# Interface substitutions in an antibody Fv against a DUF1827 family protein

The target is a DUF1827 family protein from an unclassified Ligilactobacillus.

Target sequence: MHLVDVTNSYADQIHRELVTTPLRFIQVYTLGNSLVTHRRGATEDTVAITNRHRPVTPAELAYIREHLFAPTQSPVMARKGATITLTAERCA

Starting Fv, numbered sequentially along each chain: VH: EVQLVESGGGVVQPGGSLRLSCVASGFNIRNNIINWVRQAPGKGLEWVAFVLVKGNLDYYAESVRGRFTISRDDSKNTVFLQMDSLRPEDTAIYYCAKPGSGVGGRYLLNFLAHWGQGTLVTVSS VL: QSALTQPASVSGSPGQSITISCTGTSSDVSLFDFVSWYRQHPGEAPKAIIFDVSNRPSGISNRFSGSKFGNTASLTISGLQAEDEADYYCAALDPVLRWLFGGGTKVTVL

Folding the sequences together gives this model.
Amino acid sequence: MHLVDVTNSYADQIHRELVTTPLRFIQVYTLGNSLVTHRRGATEDTVAITNRHRPVTPAELAYIREHLFAPTQSPVMARKGATITLTAERCA
Amino acid sequence: EVQLVESGGGVVQPGGSLRLSCVASGFNIRNNIINWVRQAPGKGLEWVAFVLVKGNLDYYAESVRGRFTISRDDSKNTVFLQMDSLRPEDTAIYYCAKPGSGVGGRYLLNFLAHWGQGTLVTVSS
Amino acid sequence: QSALTQPASVSGSPGQSITISCTGTSSDVSLFDFVSWYRQHPGEAPKAIIFDVSNRPSGISNRFSGSKFGNTASLTISGLQAEDEADYYCAALDPVLRWLFGGGTKVTVL
Repeated sequence: MHLVDVTNSYADQIHRELVTTPLRFIQVYTLGNSLVTHRRGATEDTVAITNRHRPVTPAELAYIREHLFAPTQSPVMARKGATITLTAERCA
Repeated sequence: EVQLVESGGGVVQPGGSLRLSCVASGFNIRNNIINWVRQAPGKGLEWVAFVLVKGNLDYYAESVRGRFTISRDDSKNTVFLQMDSLRPEDTAIYYCAKPGSGVGGRYLLNFLAHWGQGTLVTVSS
Repeated sequence: QSALTQPASVSGSPGQSITISCTGTSSDVSLFDFVSWYRQHPGEAPKAIIFDVSNRPSGISNRFSGSKFGNTASLTISGLQAEDEADYYCAALDPVLRWLFGGGTKVTVL
């Protein structure tokens, strides 16, 4: 299972440095055929995953928790339709 | 220089079809997200659809889902909007739009930095 | 789905300041870390004037400023001039990359 950065021409993989960067950003990935977005706002990290053809899988969620959040973050899951969001307080 | 140029608008009867083109220059659509945004006469902006080209993902507003389809031709750096089963409420200027580039070549998805001039679609009897 | 609410119109005299509000109906305040504003003169395409709440793209006058409080963003135009007469839209990007536009605000310079 592998995240692909589809809006950034220099990387096809997530690096852990991205979850600790001080800059605000919105980043877009694919995970197989699922759409994944990572928003780093002023106080929170929000990762959303959605799939047009099937429910998001537990394996996809586990992958996101491991690769898009720092080990010190405790993301809270919410569901709206086919979309699952994971939200955690941003590491300063 | 980043440019987006829409074409293919025209007058059609209800139930008809049109295909819009968004020709891109100054960037590669393959590594980008392209949005269609429309504006009915005298009305506000309404998001219509996006394509995430590298991931081959396309999403549509509920008002057009099942009737509109995005496609692309990477060799011509062009995105298309196929509009079928057109209705009078689809009458609008159609823009293609994309986010800008950020520091170090990263895209800034947080605003639509580049817009075409738009192409007018009129659906009337 | 939640819409962004803007006043239909705002007016001011030359040289004065005006403020346009943009209020979400969602409790998700994080969307408002990424609010952008667009100006549209008649017959033209929209042009981005503010992103990330308060940042100006290159070439945009410092008379335009933005702020937020909670789920309300604000665009302020100071030193109002005739060329500021236009339609103004706020926008936010939802978590799955769908754009949410406000209904637009017509600015009139008296």

All structures and outcomes here are computed predictions, and none has been checked at the bench.

## Heavy-chain K54Y and G55R, light-chain D33S

Heavy-chain K54Y and G55R with light-chain D33S are predicted to impair binding severely. Initially, heavy-chain Lys54 hydrogen-bonds to the target's Asp5 backbone, and heavy-chain Gly55 grazes target Val6 and Thr30. Light-chain Asp33 hydrogen-bonds to the target's Ala42 backbone. The mutant cannot be placed reliably, so which substitution does the damage is unclear.

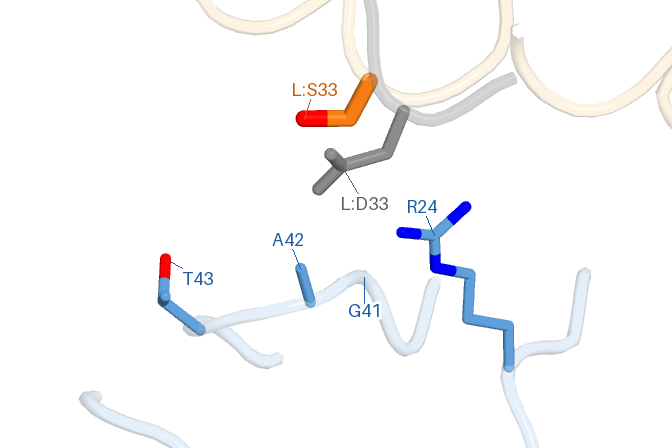
Light-chain D33S overlaid on the earlier pose, with the old side chain gray, the new one orange, and target Arg24, Gly41, Ala42 and Thr43 blue. Dashes in these pictures mark polar contacts in a single prediction; a bond that most other predictions lack is treated as absent in the text.

## Heavy-chain D58E, light-chain L93D

Pairing heavy-chain D58E with light-chain L93D gives a far poorer predicted binder, with no dependable pose. In the incumbent, still the starting design, heavy-chain Asp58 forms a salt bridge with target Arg52, and the light-chain Leu93 backbone hydrogen-bonds to target Arg39. The longer glutamate may misalign the bridge, or the new aspartate may be costly to bury.

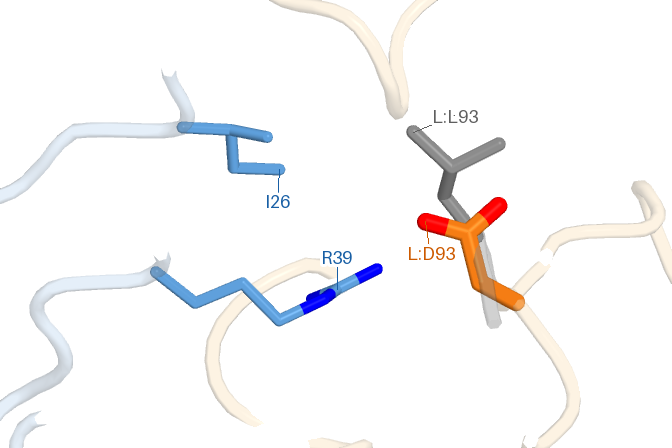
Light-chain L93D on the earlier pose, beside target Ile26 and Arg39.

## Heavy-chain K54L, light-chain P95I

Heavy-chain K54L plus light-chain P95I is predicted to impair binding. Light-chain Ile95 keeps proline's backbone hydrogen bond to target Thr37 and adds packing against Thr46, Ala48 and Thr85. However, heavy-chain Leu54 lacks lysine's bond to target Asp5, and CDR-H3 loses some packing on target Thr7 and Ile26. These losses may outweigh the gain.

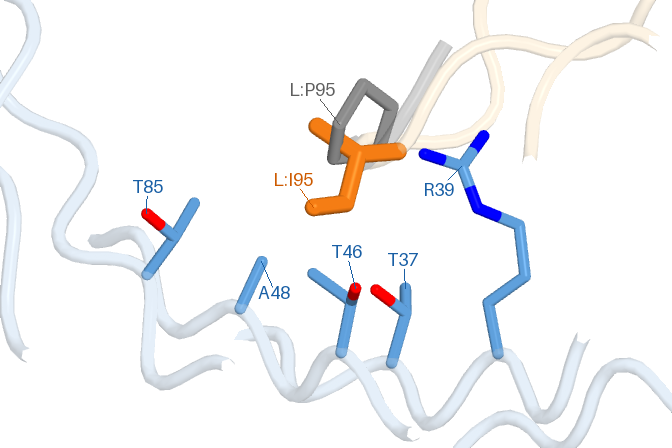
Light-chain P95I with target Thr37, Thr46, Ala48 and Thr85.

## Heavy-chain R106G, light-chain L31F

With heavy-chain R106G and light-chain L31F, the Fv is a much poorer predicted binder. Beforehand, heavy-chain Arg106 rests against target Tyr10, and light-chain Leu31 only brushes target Arg39. Glycine could loosen CDR-H3 and phenylalanine could crowd CDR-L1, but the mutant's placement is too uncertain to tell.

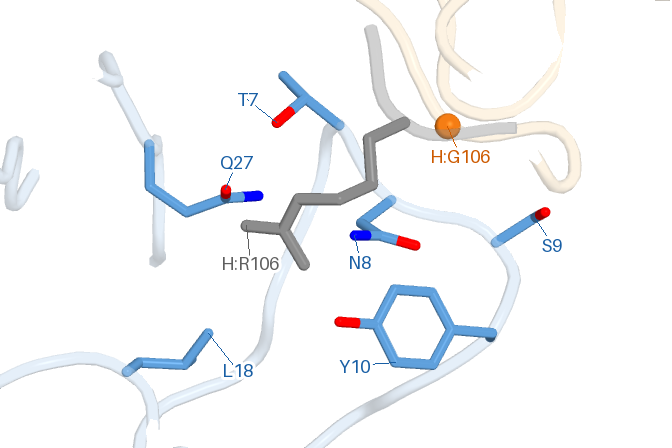
Heavy-chain R106G superimposed on the earlier pose, near target Thr7, Asn8 and Tyr10.

## Heavy-chain L52F, light-chain P95S

Combining heavy-chain L52F and light-chain P95S is predicted to impair binding sharply, leaving no trustworthy pose. In the incumbent, heavy-chain Leu52 lies against target Val6, where a ring might not fit. Serine also removes proline's restraint on the stretch of CDR-L3 backbone that bonds to target Thr37.

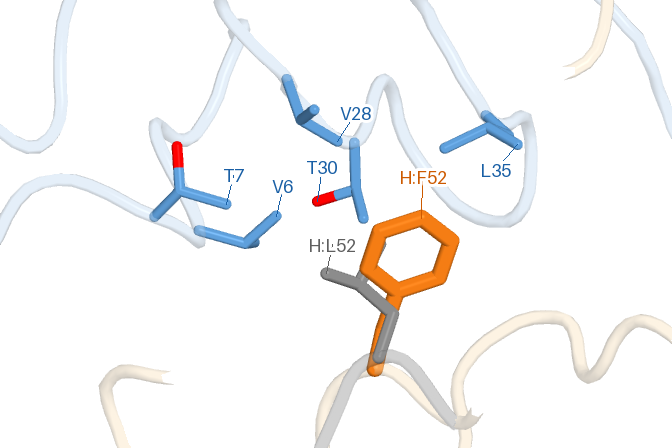
Heavy-chain L52F on the earlier pose, with target Val6, Val28, Thr30 and Leu35.

## Heavy-chain Y107M, light-chain P95Y

Heavy-chain Y107M with light-chain P95Y is predicted to improve binding, and this mutant becomes the incumbent. Light-chain Tyr95 retains the backbone bond to target Thr37 while covering Arg39, Thr46, Ala48 and Thr85. Their methyl and methylene groups offer a plausible seat for a ring.

Heavy-chain Met107 still contacts target Thr7 and adds a backbone-to-backbone hydrogen bond with it. Heavy-chain Arg106 takes over from Leu109 in packing against that threonine and bonds to the target's Ile26 backbone. Either substitution, or both, could supply the benefit.

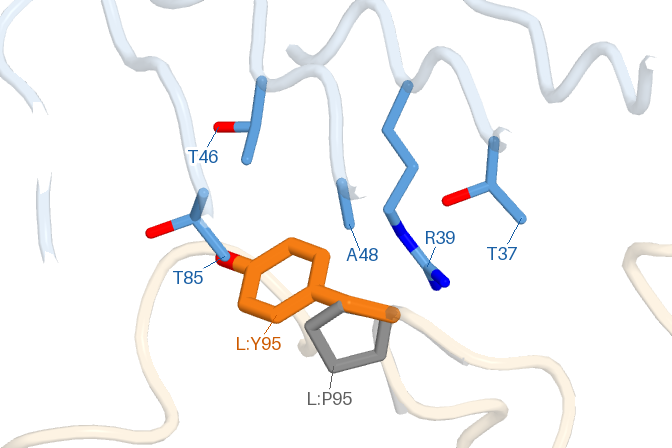
Light-chain P95Y with target Thr37, Arg39, Thr46, Ala48 and Thr85.

## Light-chain L93I and V96I

Light-chain L93I and V96I make a better predicted binder, and both carry forward. These CDR-L3 residues keep their roles: the Ile93 backbone bonds to target Arg39, and light-chain Ile96 sits against target Thr50 and Thr83. Heavy-chain Arg106 loses its new contacts, and light-chain Leu97 leaves target Leu35. The contacts don't explain the improvement, though isoleucine might subtly improve the loop's fit.

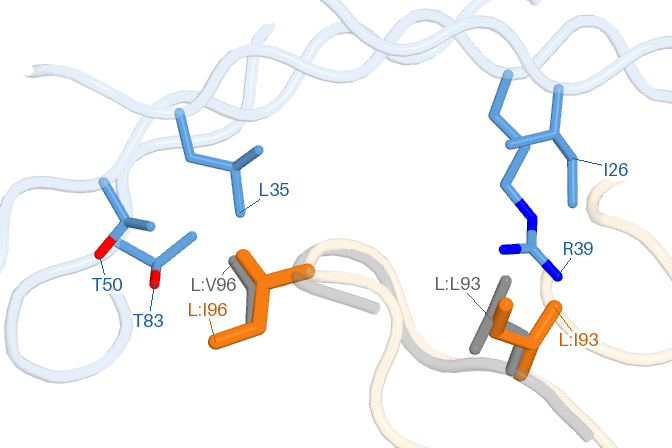
Light-chain L93I and V96I with target Ile26, Arg39, Thr50 and Thr83.

## Light-chain D33R and F34W

Together, light-chain D33R and F34W are predicted to impair binding greatly. In the incumbent's CDR-L1, Asp33 and Phe34 both meet target Arg24 and the loop around Gly41. No reliable pose emerges for the mutant, but arginine could repel target Arg24, and tryptophan may be too bulky.

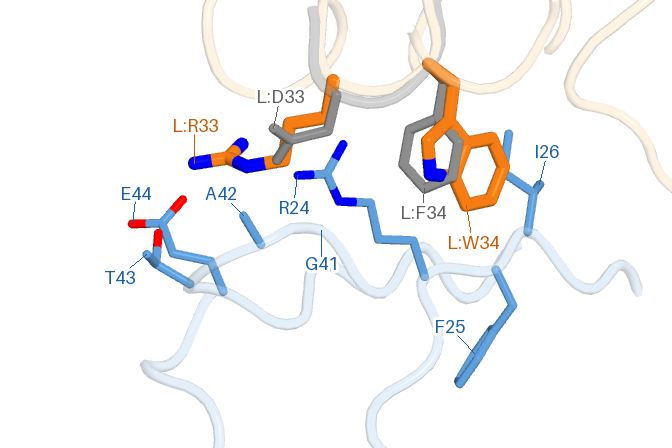
Light-chain D33R and F34W on the earlier pose, near target Arg24, Ile26, Gly41 and Ala42.

## Heavy-chain F50G, light-chain D33Y

The mutant carrying heavy-chain F50G and light-chain D33Y is a far poorer predicted binder and has no convincing placement. Heavy-chain Phe50 only skims target Leu35, though its ring may support the antibody's own loops. Tyrosine probably cannot reproduce the bond from light-chain Asp33 to the target's Ala42 backbone.

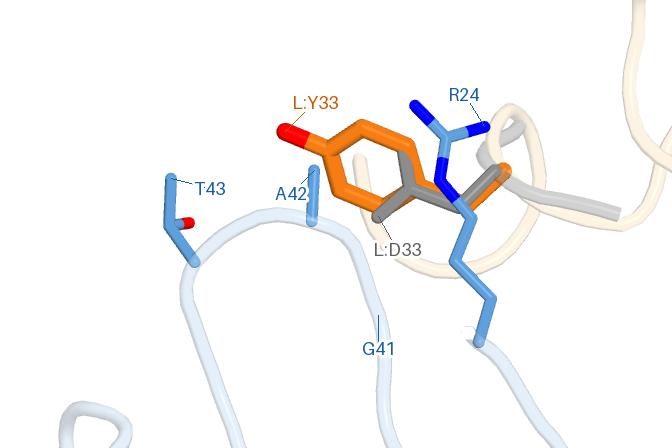
Light-chain D33Y overlaid on the earlier pose, beside target Arg24, Gly41 and Ala42.

## Heavy-chain G55S, light-chain F32Y and F34L

Heavy-chain G55S with light-chain F32Y and F34L is predicted to improve binding, giving a new incumbent. Heavy-chain Ser55 stays as peripheral as glycine, and light-chain Tyr32 now just reaches target Arg39. Light-chain Leu34 holds on to target Arg24, Ile26 and Arg39 but gives up Phe25, Arg40 and Gly41.

Elsewhere, heavy-chain Arg106 gains a salt bridge to target Asp5 and packing on Thr7, and the heavy-chain Met107 backbone bond shows up again. Heavy-chain Lys54 leaves target Val6, and light-chain Asp94 loses its backbone bond to target Arg39. The smaller leucine may let the interface settle differently, but its effect is not isolated.

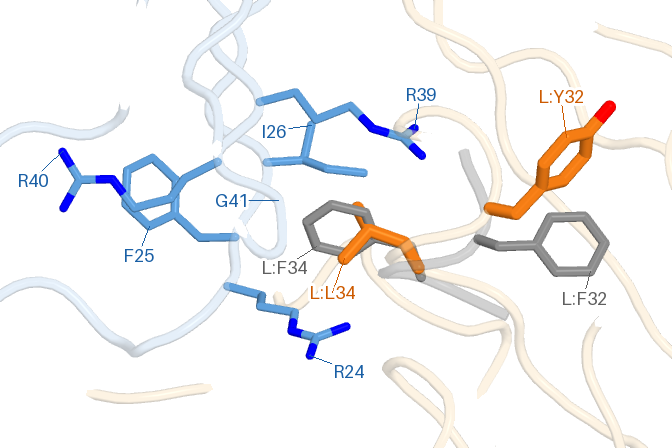
Light-chain F34L and F32Y with target Arg24, Phe25, Ile26 and Arg39.

## Light-chain I93L and Y95P

The light-chain reversions I93L and Y95P are predicted to impair binding strongly. Their backbone hydrogen bonds survive, but Leu93 lacks the contact that isoleucine now makes with target Ile26, and light-chain Pro95 forfeits the ring's packing on target Arg39, Thr46 and Thr85. The Fv also moves on the target. This suggests that side-chain packing by this pair matters beyond the backbone bonds.

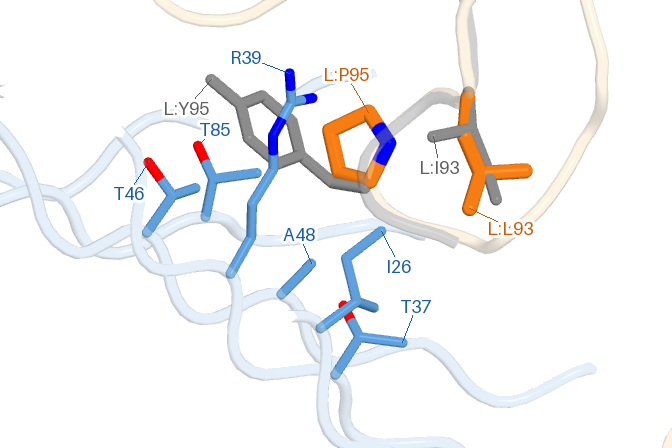
Light-chain Y95P and I93L with target Ile26, Arg39, Thr46 and Thr85.

## Heavy-chain S55D, light-chain Y32N and L34R

Heavy-chain S55D with light-chain Y32N and L34R yields a much poorer predicted binder whose pose is unresolved. Heavy-chain Ser55 and light-chain Tyr32 make only glancing contact in the incumbent, whereas light-chain Leu34 nestles among target Arg24, Ile26 and Arg39. Another positive charge there is a plausible, unproven cause.

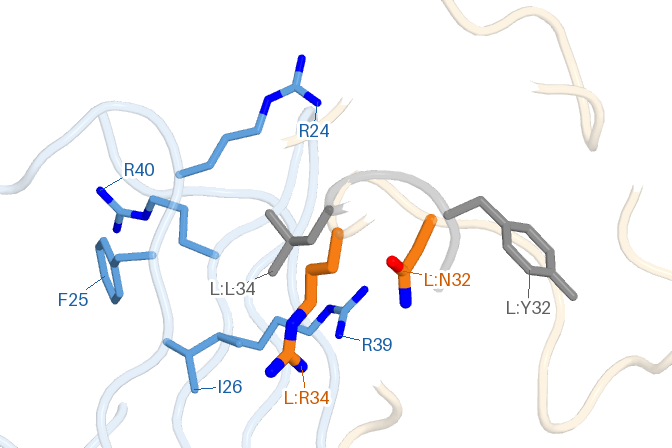
Light-chain L34R and Y32N on the earlier pose, near target Arg24, Ile26 and Arg39.

## Heavy-chain N110G, light-chain S30W

Introducing heavy-chain N110G and light-chain S30W is predicted to impair binding substantially. In the incumbent, heavy-chain Asn110 hydrogen-bonds to the target's Arg24 backbone, and light-chain Ser30 bonds to target Glu44 and, through its own backbone, Arg39. Neither replacement keeps a consistent contact. The pose changes and CDR-H3 loses interactions with target Asp5 and Thr7, so one or both polar residues may help orient the Fv.

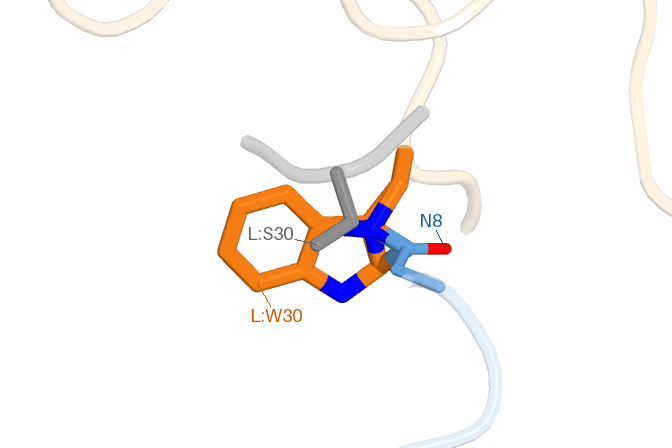
Light-chain S30W, with the old binder laid onto the new pose and target Asn8 drawn.

## Light-chain D33E and I96V

Light-chain D33E plus I96V makes a poorer predicted binder. Glu33 keeps the bond to the target's Ala42 backbone but loses the backbone bond to target Arg24 and the packing on Gly41 and Ala42. Light-chain Val96 reaches target Thr50 but no longer Thr83, and light-chain Ser30 releases target Glu44. Side-chain length seems to matter even when the chemistry is conserved.

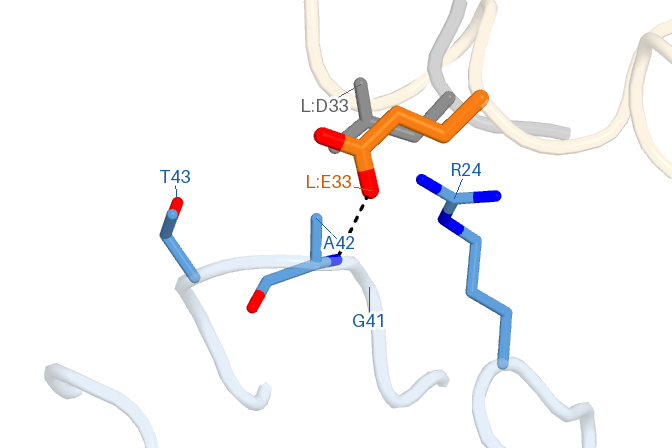
Light-chain D33E with target Arg24, Gly41, Ala42 and Thr43.

## Heavy-chain F50W, light-chain Y95F

Heavy-chain F50W with light-chain Y95F is predicted to impair binding. Heavy-chain Trp50 meets target Leu35 more fully, and light-chain Phe95 keeps tyrosine's contacts, so local packing doesn't explain the decline. The cost may be indirect: heavy-chain Arg106 loses its salt bridge to target Asp5, and light-chain Ser30 its backbone bond to target Arg39.

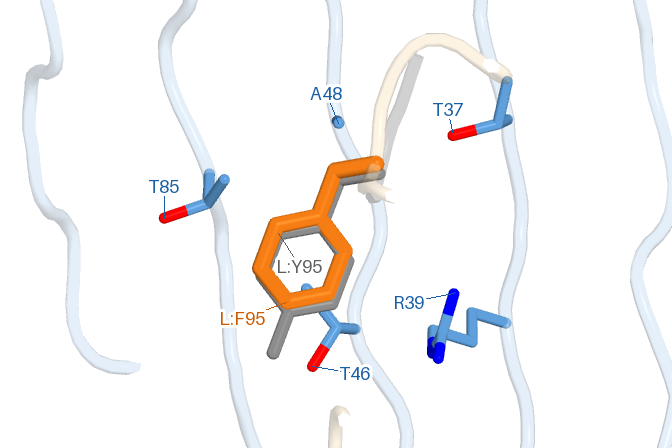
Light-chain Y95F with target Thr37, Arg39, Thr46 and Thr85.

## The resulting design

The best design is the incumbent carrying heavy-chain G55S and Y107M with light-chain F32Y, F34L, L93I, P95Y and V96I. It is a far better predicted binder than the starting Fv, and its interface is modelled with confidence.

Final sequence: VH: EVQLVESGGGVVQPGGSLRLSCVASGFNIRNNIINWVRQAPGKGLEWVAFVLVKSNLDYYAESVRGRFTISRDDSKNTVFLQMDSLRPEDTAIYYCAKPGSGVGGRMLLNFLAHWGQGTLVTVSS VL: QSALTQPASVSGSPGQSITISCTGTSSDVSLYDLVSWYRQHPGEAPKAIIFDVSNRPSGISNRFSGSKFGNTASLTISGLQAEDEADYYCAAIDYILRWLFGGGTKVTVL

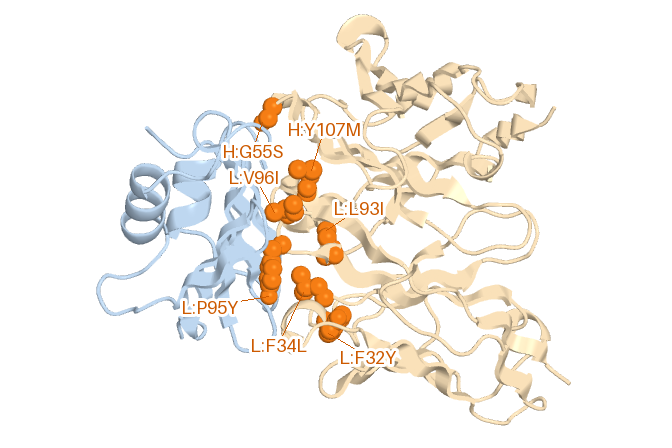
The final complex, with the target pale blue, the binder pale orange and the substituted side chains as orange spheres.

## What this target wants from a binder

In light-chain CDR-L3, the predictions favor backbone hydrogen bonds to target Thr37 and Arg39, backed by side chains that cover the target's strands. That means isoleucine at 93 against target Ile26, tyrosine at 95 over target Arg39, Thr46 and Thr85, and isoleucine at 96 spanning target Thr50 and Thr83. In CDR-L1 they favor compact residues: Ser30 for hydrogen bonding, Asp33 at the target's Gly41–Ala42 loop, and an uncharged Leu34 between the target's arginines.

On the heavy chain, the favored design pairs Asp58 with target Arg52 and Arg106 with target Asp5. Heavy-chain Met107 and Asn110 bond to the target's backbone, while heavy-chain Leu52, Leu57, Tyr59 and Leu109 provide largely hydrophobic packing.

The predictions disfavor replacing light-chain Asp33, putting arginine or tryptophan at light-chain 34, undoing the CDR-L3 packing, and introducing glycine at heavy-chain 50, 106 or 110. Every mutant combines substitutions, so these single-position preferences remain inferences.